# Designing a minibinder against HypA

The surface this binder covers on HypA, a bacterial hydrogenase maturation factor, combines a helix near the start of the chain with a strand near its end. The binder is a 63-residue miniprotein.

Target sequence: MHELSIATGLVETAVRSAVANGASRVLRVNVRIGSLSGVEPEALSFCFPIAARETVCEGAELHLDMIPAAGTCPKCGARSEVRDLLVPCPGCGEWPLSVEGGREMQLESLEVT

Starting binder: NPNPIEEFSYPKGGRIPFVYLSEETTRAELEDTRAKTISGENPFAKPDAALARIDALLAAKDQ

Folding the sequences together gives this model.
Amino acid sequence: MHELSIATGLVETAVRSAVANGASRVLRVNVRIGSLSGVEPEALSFCFPIAARETVCEGAELHLDMIPAAGTCPKCGARSEVRDLLVPCPGCGEWPLSVEGGREMQLESLEVT
Amino acid sequence: NPNPIEEFSYPKGGRIPFVYLSEETTRAELEDTRAKTISGENPFAKPDAALARIDALLAAKDQ
Repeated sequence: MHELSIATGLVETAVRSAVANGASRVLRVNVRIGSLSGVEPEALSFCFPIAARETVCEGAELHLDMIPAAGTCPKCGARSEVRDLLVPCPGCGEWPLSVEGGREMQLESLEVT
Repeated sequence: NPNPIEEFSYPKGGRIPFVYLSEETTRAELEDTRAKTISGENPFAKPDAALARIDALLAAKDQ
């Protein structure tokens, strides 16, 4: 299960960092997820509590910051947020857009006690 | 990549940010991070290791 493997890795990193910093519990895990990463946020949110069981992350809130990609039209230069590679230029209809970013999948921060 | 490169040290409680330093990190970002580590503004868990990593990345850009 792709999202379960992702959740397991996030929890492992969060636990290691929390322990290294002398924290007793993780209250929230903040994650940056690119809109083009292929990660389903609802699936990841479902898998996270499963991966967090019996760790200092148990019961922690998962917060996902969904980061859109930036698209640039090669014809007219218009810039837009891209959430789907099949979306044409909103200004002139040209397709495909030049796309940057949107593939993030990384821990941003933890809230701990 | 869910694994951070560098992480901040906190004595207890609060927020632990994750910092990602790689060959793709710009010189400006590396130099800013370096200055903030020396000043204590960035309280990395292992500041000497963080400085060594930053210096290695800066040296690689000069090649």

Each candidate is made from the running best and compared with it, beginning with a design that has no reliably predicted position on HypA. All structures and outcomes here are computed, with no laboratory measurement behind them. Substitutions always refer to the binder.

## P4R

With P4R, predicted affinity decreases. A rigid loop proline becomes a flexible, positively charged arginine, but neither version docks convincingly, so contacts cannot explain the loss.

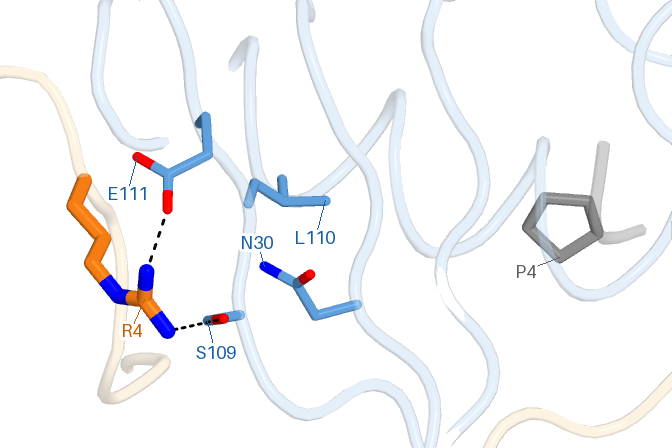
P4R near target N30, S109, L110 and E111, with the old binder overlaid on the new pose (old side chain gray, new orange, target residues blue). Dashes in these pictures mark polar contacts in a single prediction; the text goes by what most predictions agree on, which may be fewer bonds.

## I16M/F18Y

The I16M/F18Y candidate is a poorer predicted binder. Both substitutions lie in the binder's second strand, where methionine adds flexibility and tyrosine adds a hydroxyl. The placement remains uncertain, and their effects cannot be separated.

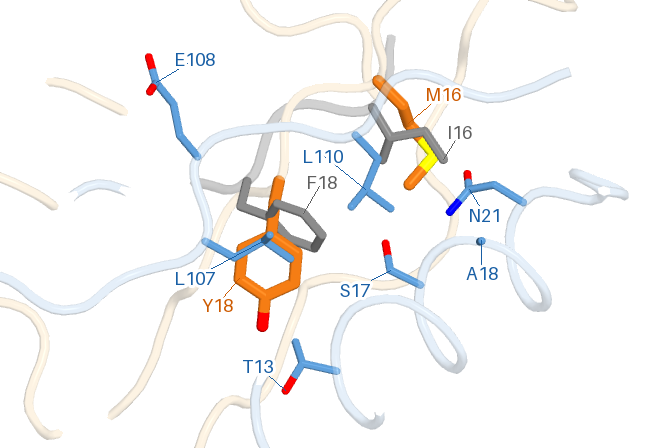
I16M/F18Y with target residues including S17, N21, L107 and L110.

## Y20L

Y20L brings a predicted loss. Leucine removes an aromatic ring and a hydroxyl from the second strand, though there is no dependable pose to show which matters. The starting design remains the running best.

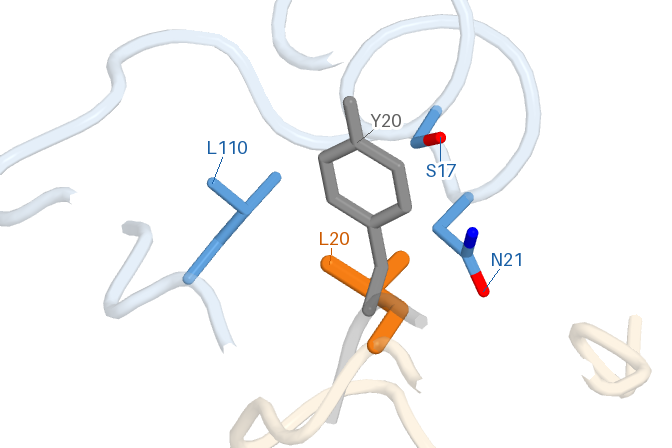
Y20L near target S17, N21 and L110, with the old binder overlaid on the new pose.

## D48N/A56L

Predicted affinity increases with D48N/A56L, which becomes the running best. The binder now has a credible pose, yet neither new residue, both in its second helix, keeps in contact with HypA. Removing a charge and adding a larger hydrophobic side chain may act through the binder's own fold, but the contacts offer no explanation.

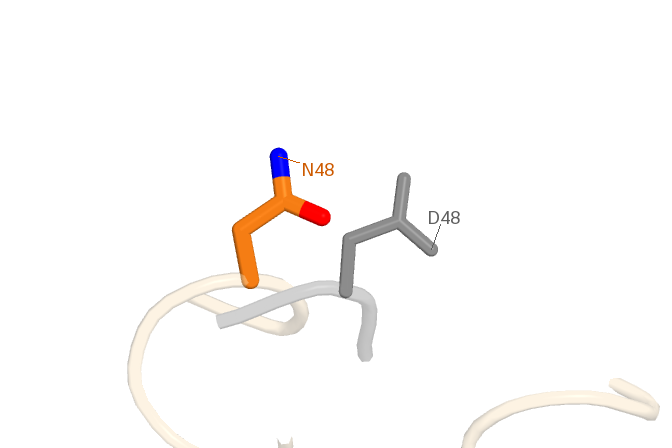
D48N, with no target residue close enough to draw.

## Y10F/Y20F

Y10F/Y20F produces a large predicted loss. Binder Y10, in the first strand, only grazes target N21, while binder Y20 rests against target Q106 and hydrogen-bonds to the backbone of L107. With both hydroxyls gone, the binder can no longer be placed reliably. The bond from Y20 is a plausible cause, although the pair does not isolate it.

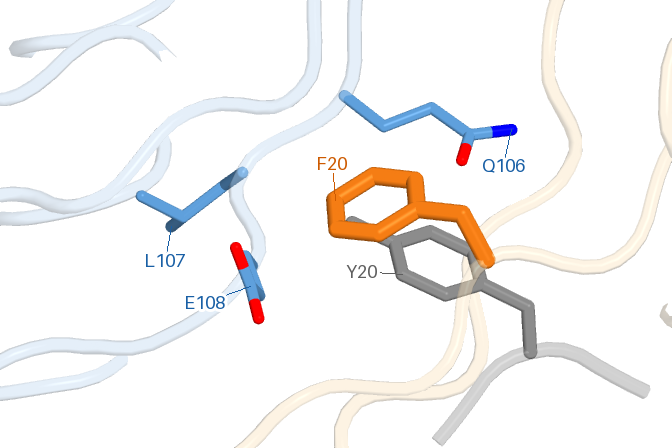
Y20F beside target Q106, L107 and E108.

## I16V

Predicted affinity is much lower with I16V. The isoleucine sits against target N21 and V112, spanning helix and strand, while its backbone hydrogen-bonds to that of target L110. Valine is one carbon shorter, and the pose becomes uncertain. This version of the binder may depend on the extra reach.

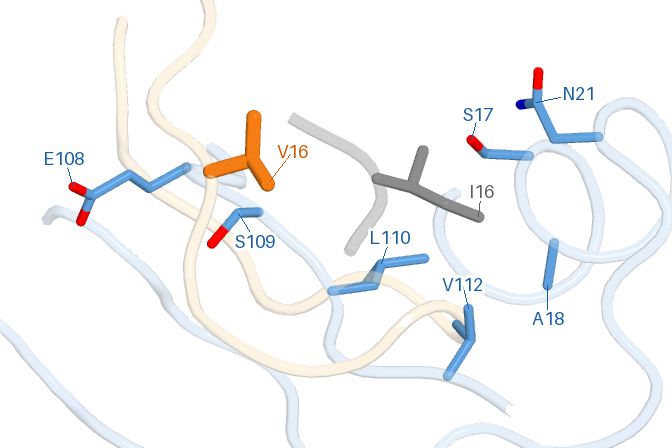
I16V overlaid on the earlier pose, with target residues including N21, L110 and V112.

## P17Y

P17Y gives a large predicted gain and is carried forward. The proline, in the second strand, just brushes target E108 and S109, whereas tyrosine lies against S109. Nearby, binder R15 gives up its packing against S109 and gains a salt bridge to target E111. Proline lacks a backbone NH and fits poorly in many strands, so its removal may matter as much as the new ring.

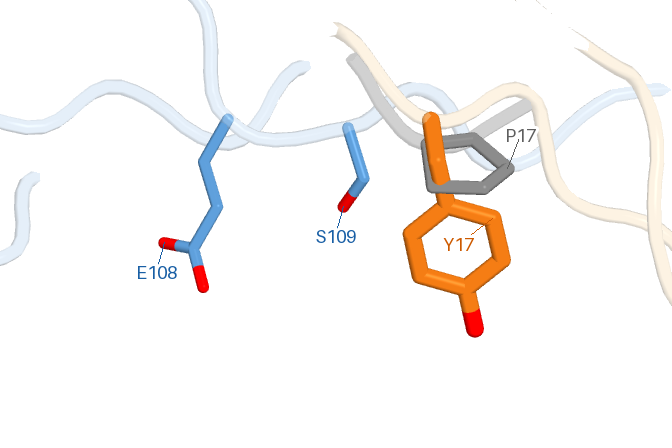
P17Y beside target E108 and S109.

## R15P

With R15P, predicted affinity decreases sharply. The arginine lies along target E111 and forms a salt bridge with it, while the proline candidate has no trustworthy placement. Beyond removing that charge pair, proline probably distorts the binder strand where it meets the target's backbone.

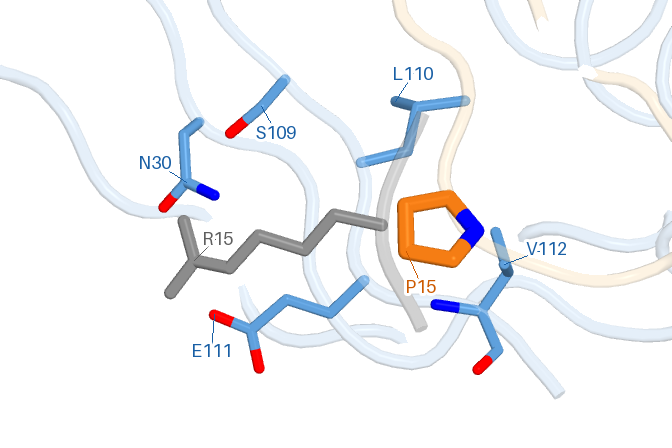
R15P overlaid on the earlier pose, near target N30 and S109 through V112.

## F18Y/Y20H

F18Y/Y20H is a much poorer predicted binder. Binder F18 nestles among target S17, L107, S109 and L110; tyrosine keeps these contacts and adds a hydrogen bond to S17. Histidine at position 20 retains the bond to target L107's backbone but stops packing against that residue.

Elsewhere, binder E7 loses its salt bridge to target R16, and binder S9 its hydrogen bond to target S17. The new hydroxyl may compete with the first strand for the helix, although either substitution could be responsible. A new hydrogen bond has to be weighed against what disappears around it.

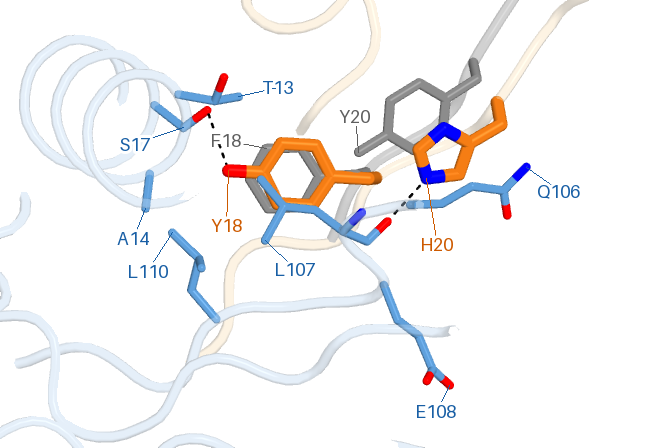
F18Y/Y20H with target residues including S17, Q106, L107 and L110.

## P11A/A45P

Predicted affinity is higher with P11A/A45P, the new running best. In the first strand, alanine preserves proline's packing against target N21 and adds a backbone hydrogen bond to it, plausibly through the freed NH. In a loop, binder A45 only skims target A20 and N21, whereas proline settles against N21.

Either substitution may supply the gain. It comes even though binder Y17 stops packing against target S109 and binder F18 loses its backbone hydrogen bond with target E108.

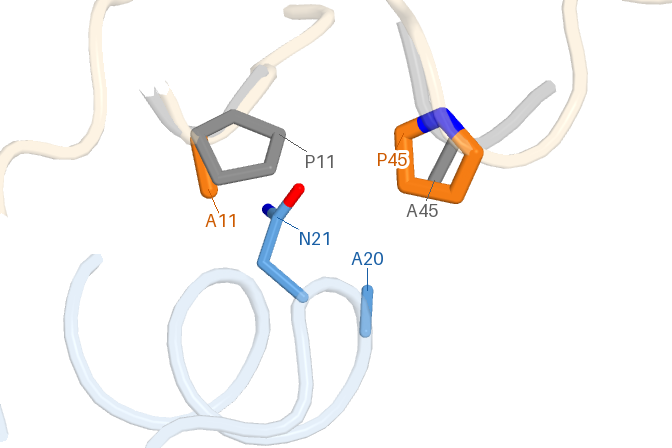
P11A/A45P beside target A20 and N21.

## Y20S

Y20S lowers predicted affinity. Serine keeps neither tyrosine's contact with target Q106 nor its hydrogen bond to the L107 backbone, and renewed backbone pairing between binder F18 and target E108 does not compensate. A hydroxyl here seems useful only on a side chain long enough to deliver it.

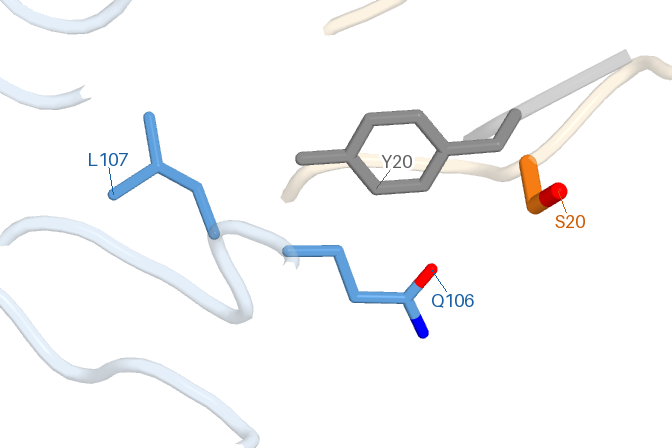
Y20S beside target Q106 and L107.

## P4E/T37V

The result of P4E/T37V is a predicted loss. Neither the loop position nor the one in the first helix holds a lasting contact with HypA, before or after. Binder E7 does lose its packing against target T13, suggesting an indirect effect whose source is unclear.

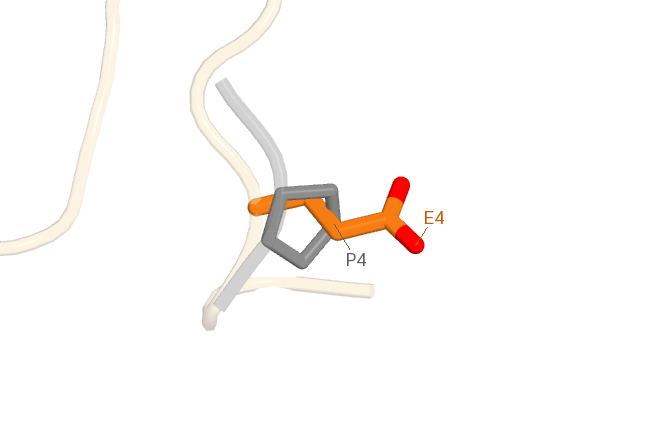
P4E, with no target residue within drawing distance.

## Y10L/F18L

Predicted affinity decreases steeply with Y10L/F18L. Position 10 makes only glancing contact with target N21 either way. At position 18, leucine touches target L107 and E108 and restores backbone pairing with E108, but gives up the ring's contacts with S17, S109 and L110. Binder S9 also trades its hydrogen bond to target S17 for simple packing. Losing a ring that spans helix and strand is the likelier cause, though it is not tested alone.

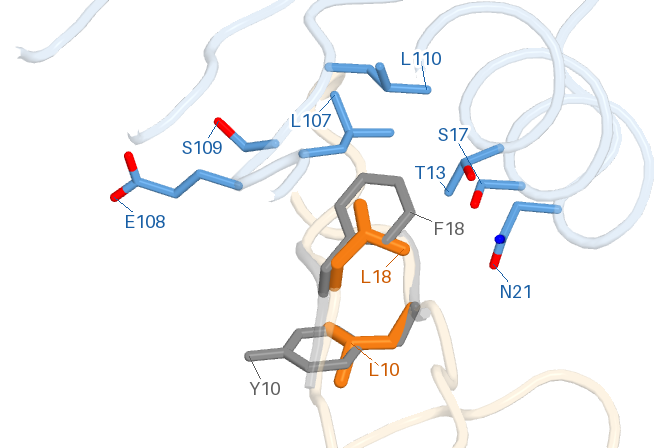
Y10L/F18L with target residues including S17, N21, L107 and L110.

## E7Q

E7Q leaves predicted affinity about the same, so the running best stands. The first-strand glutamate contacts target T13 and forms a salt bridge with R16; neutral glutamine merely brushes T13 and S17. The hydrogen bond from binder S9 to target S17 also goes. These polar contacts seem to add little, perhaps because water competes for them.

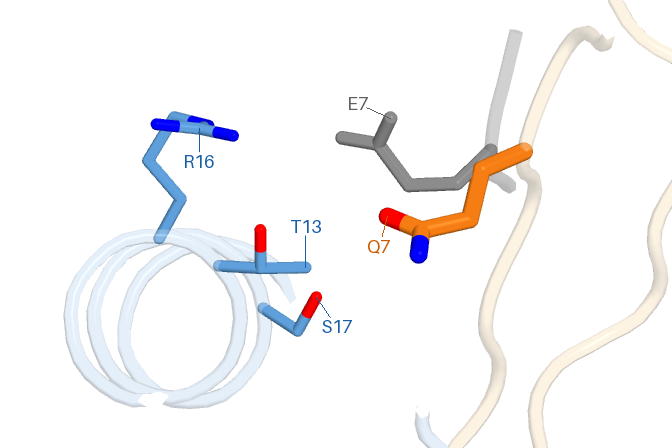
E7Q beside target T13, R16 and S17.

## T26S/T33I

Predicted affinity is essentially unchanged by T26S/T33I, and the pair is not kept. Position 26 is in a loop and 33 in the first helix, and neither engages HypA consistently in either version.

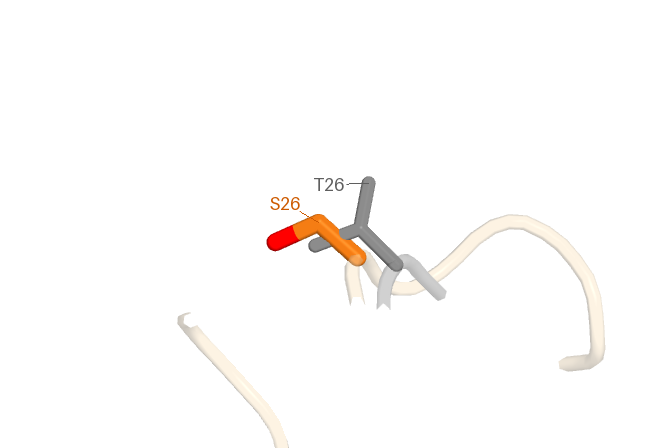
T26S, with no target residue near enough to show.

## N1G/I16V

N1G/I16V is about as good a predicted binder as the running best, which stays in place. Position 1 has no stable target contact. Valine keeps the backbone bond to target L110 and the packing against L110 and V112, but loses isoleucine's reach to S17, A18 and N21. Binder S9 again loses its bond to target S17.

Earlier, I16V alone causes a large predicted loss. The substitutions adopted since may make the interface more tolerant, though a contribution from N1G cannot be excluded.

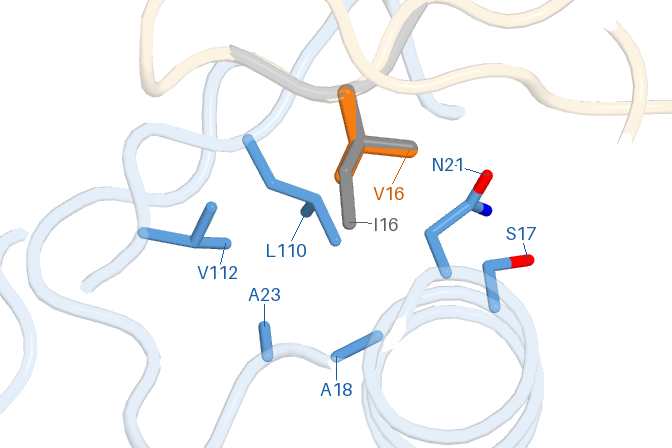
I16V with target residues including S17, A18, N21, L110 and V112.

## R15K

With R15K, predicted affinity holds roughly steady, and arginine is retained. Lysine still lies against target E111 but lacks arginine's salt bridge to it and hydrogen bond to target S109. This suggests that the predicted loss with R15P owes more to proline's shape than to the missing polar contacts.

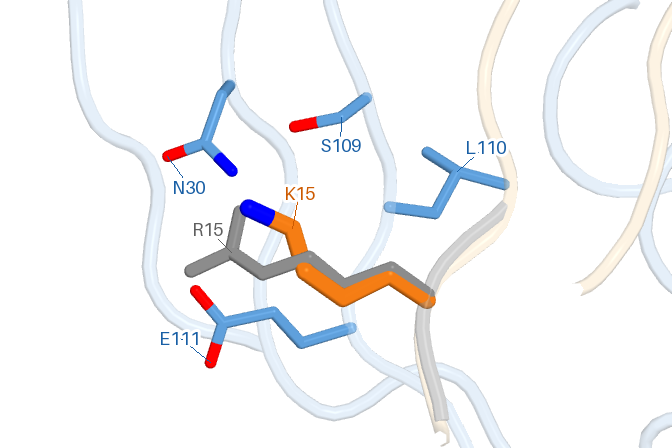
R15K beside target N30, S109, L110 and E111.

## What HypA wants from a binder

The best design overall carries P11A/P17Y/A45P/D48N/A56L and is a far better predicted binder than the start.

Final binder: NPNPIEEFSYAKGGRIYFVYLSEETTRAELEDTRAKTISGENPFPKPNAALARIDLLLAAKDQ

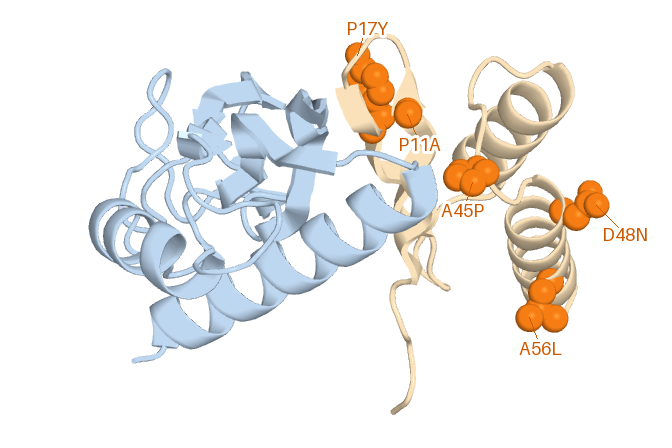
The final complex, with HypA pale blue, the binder pale orange and side chains that differ from the start as orange spheres.

The predictions favor a binder strand paired with the target's terminal strand, here through backbone bonds from binder G14 to target V112 and from binder I16 to target L110. Hydrophobic side chains link that strand to the target helix: phenylalanine appears preferred at binder position 18, and isoleucine is safer than valine at 16. At position 20 they favor tyrosine, whose ring and hydroxyl suit target Q106 and the L107 backbone.

Around target N21, the favored combination is alanine at binder position 11 and proline in the loop at 45. The salt bridges from positions 7 and 15 look individually dispensable, with glutamine and lysine tolerated there, respectively. The predictions argue against proline at strand positions 15 and 17, against shortening Y20 and, less certainly because those substitutions come in pairs, against replacing F18 with a smaller or more polar residue.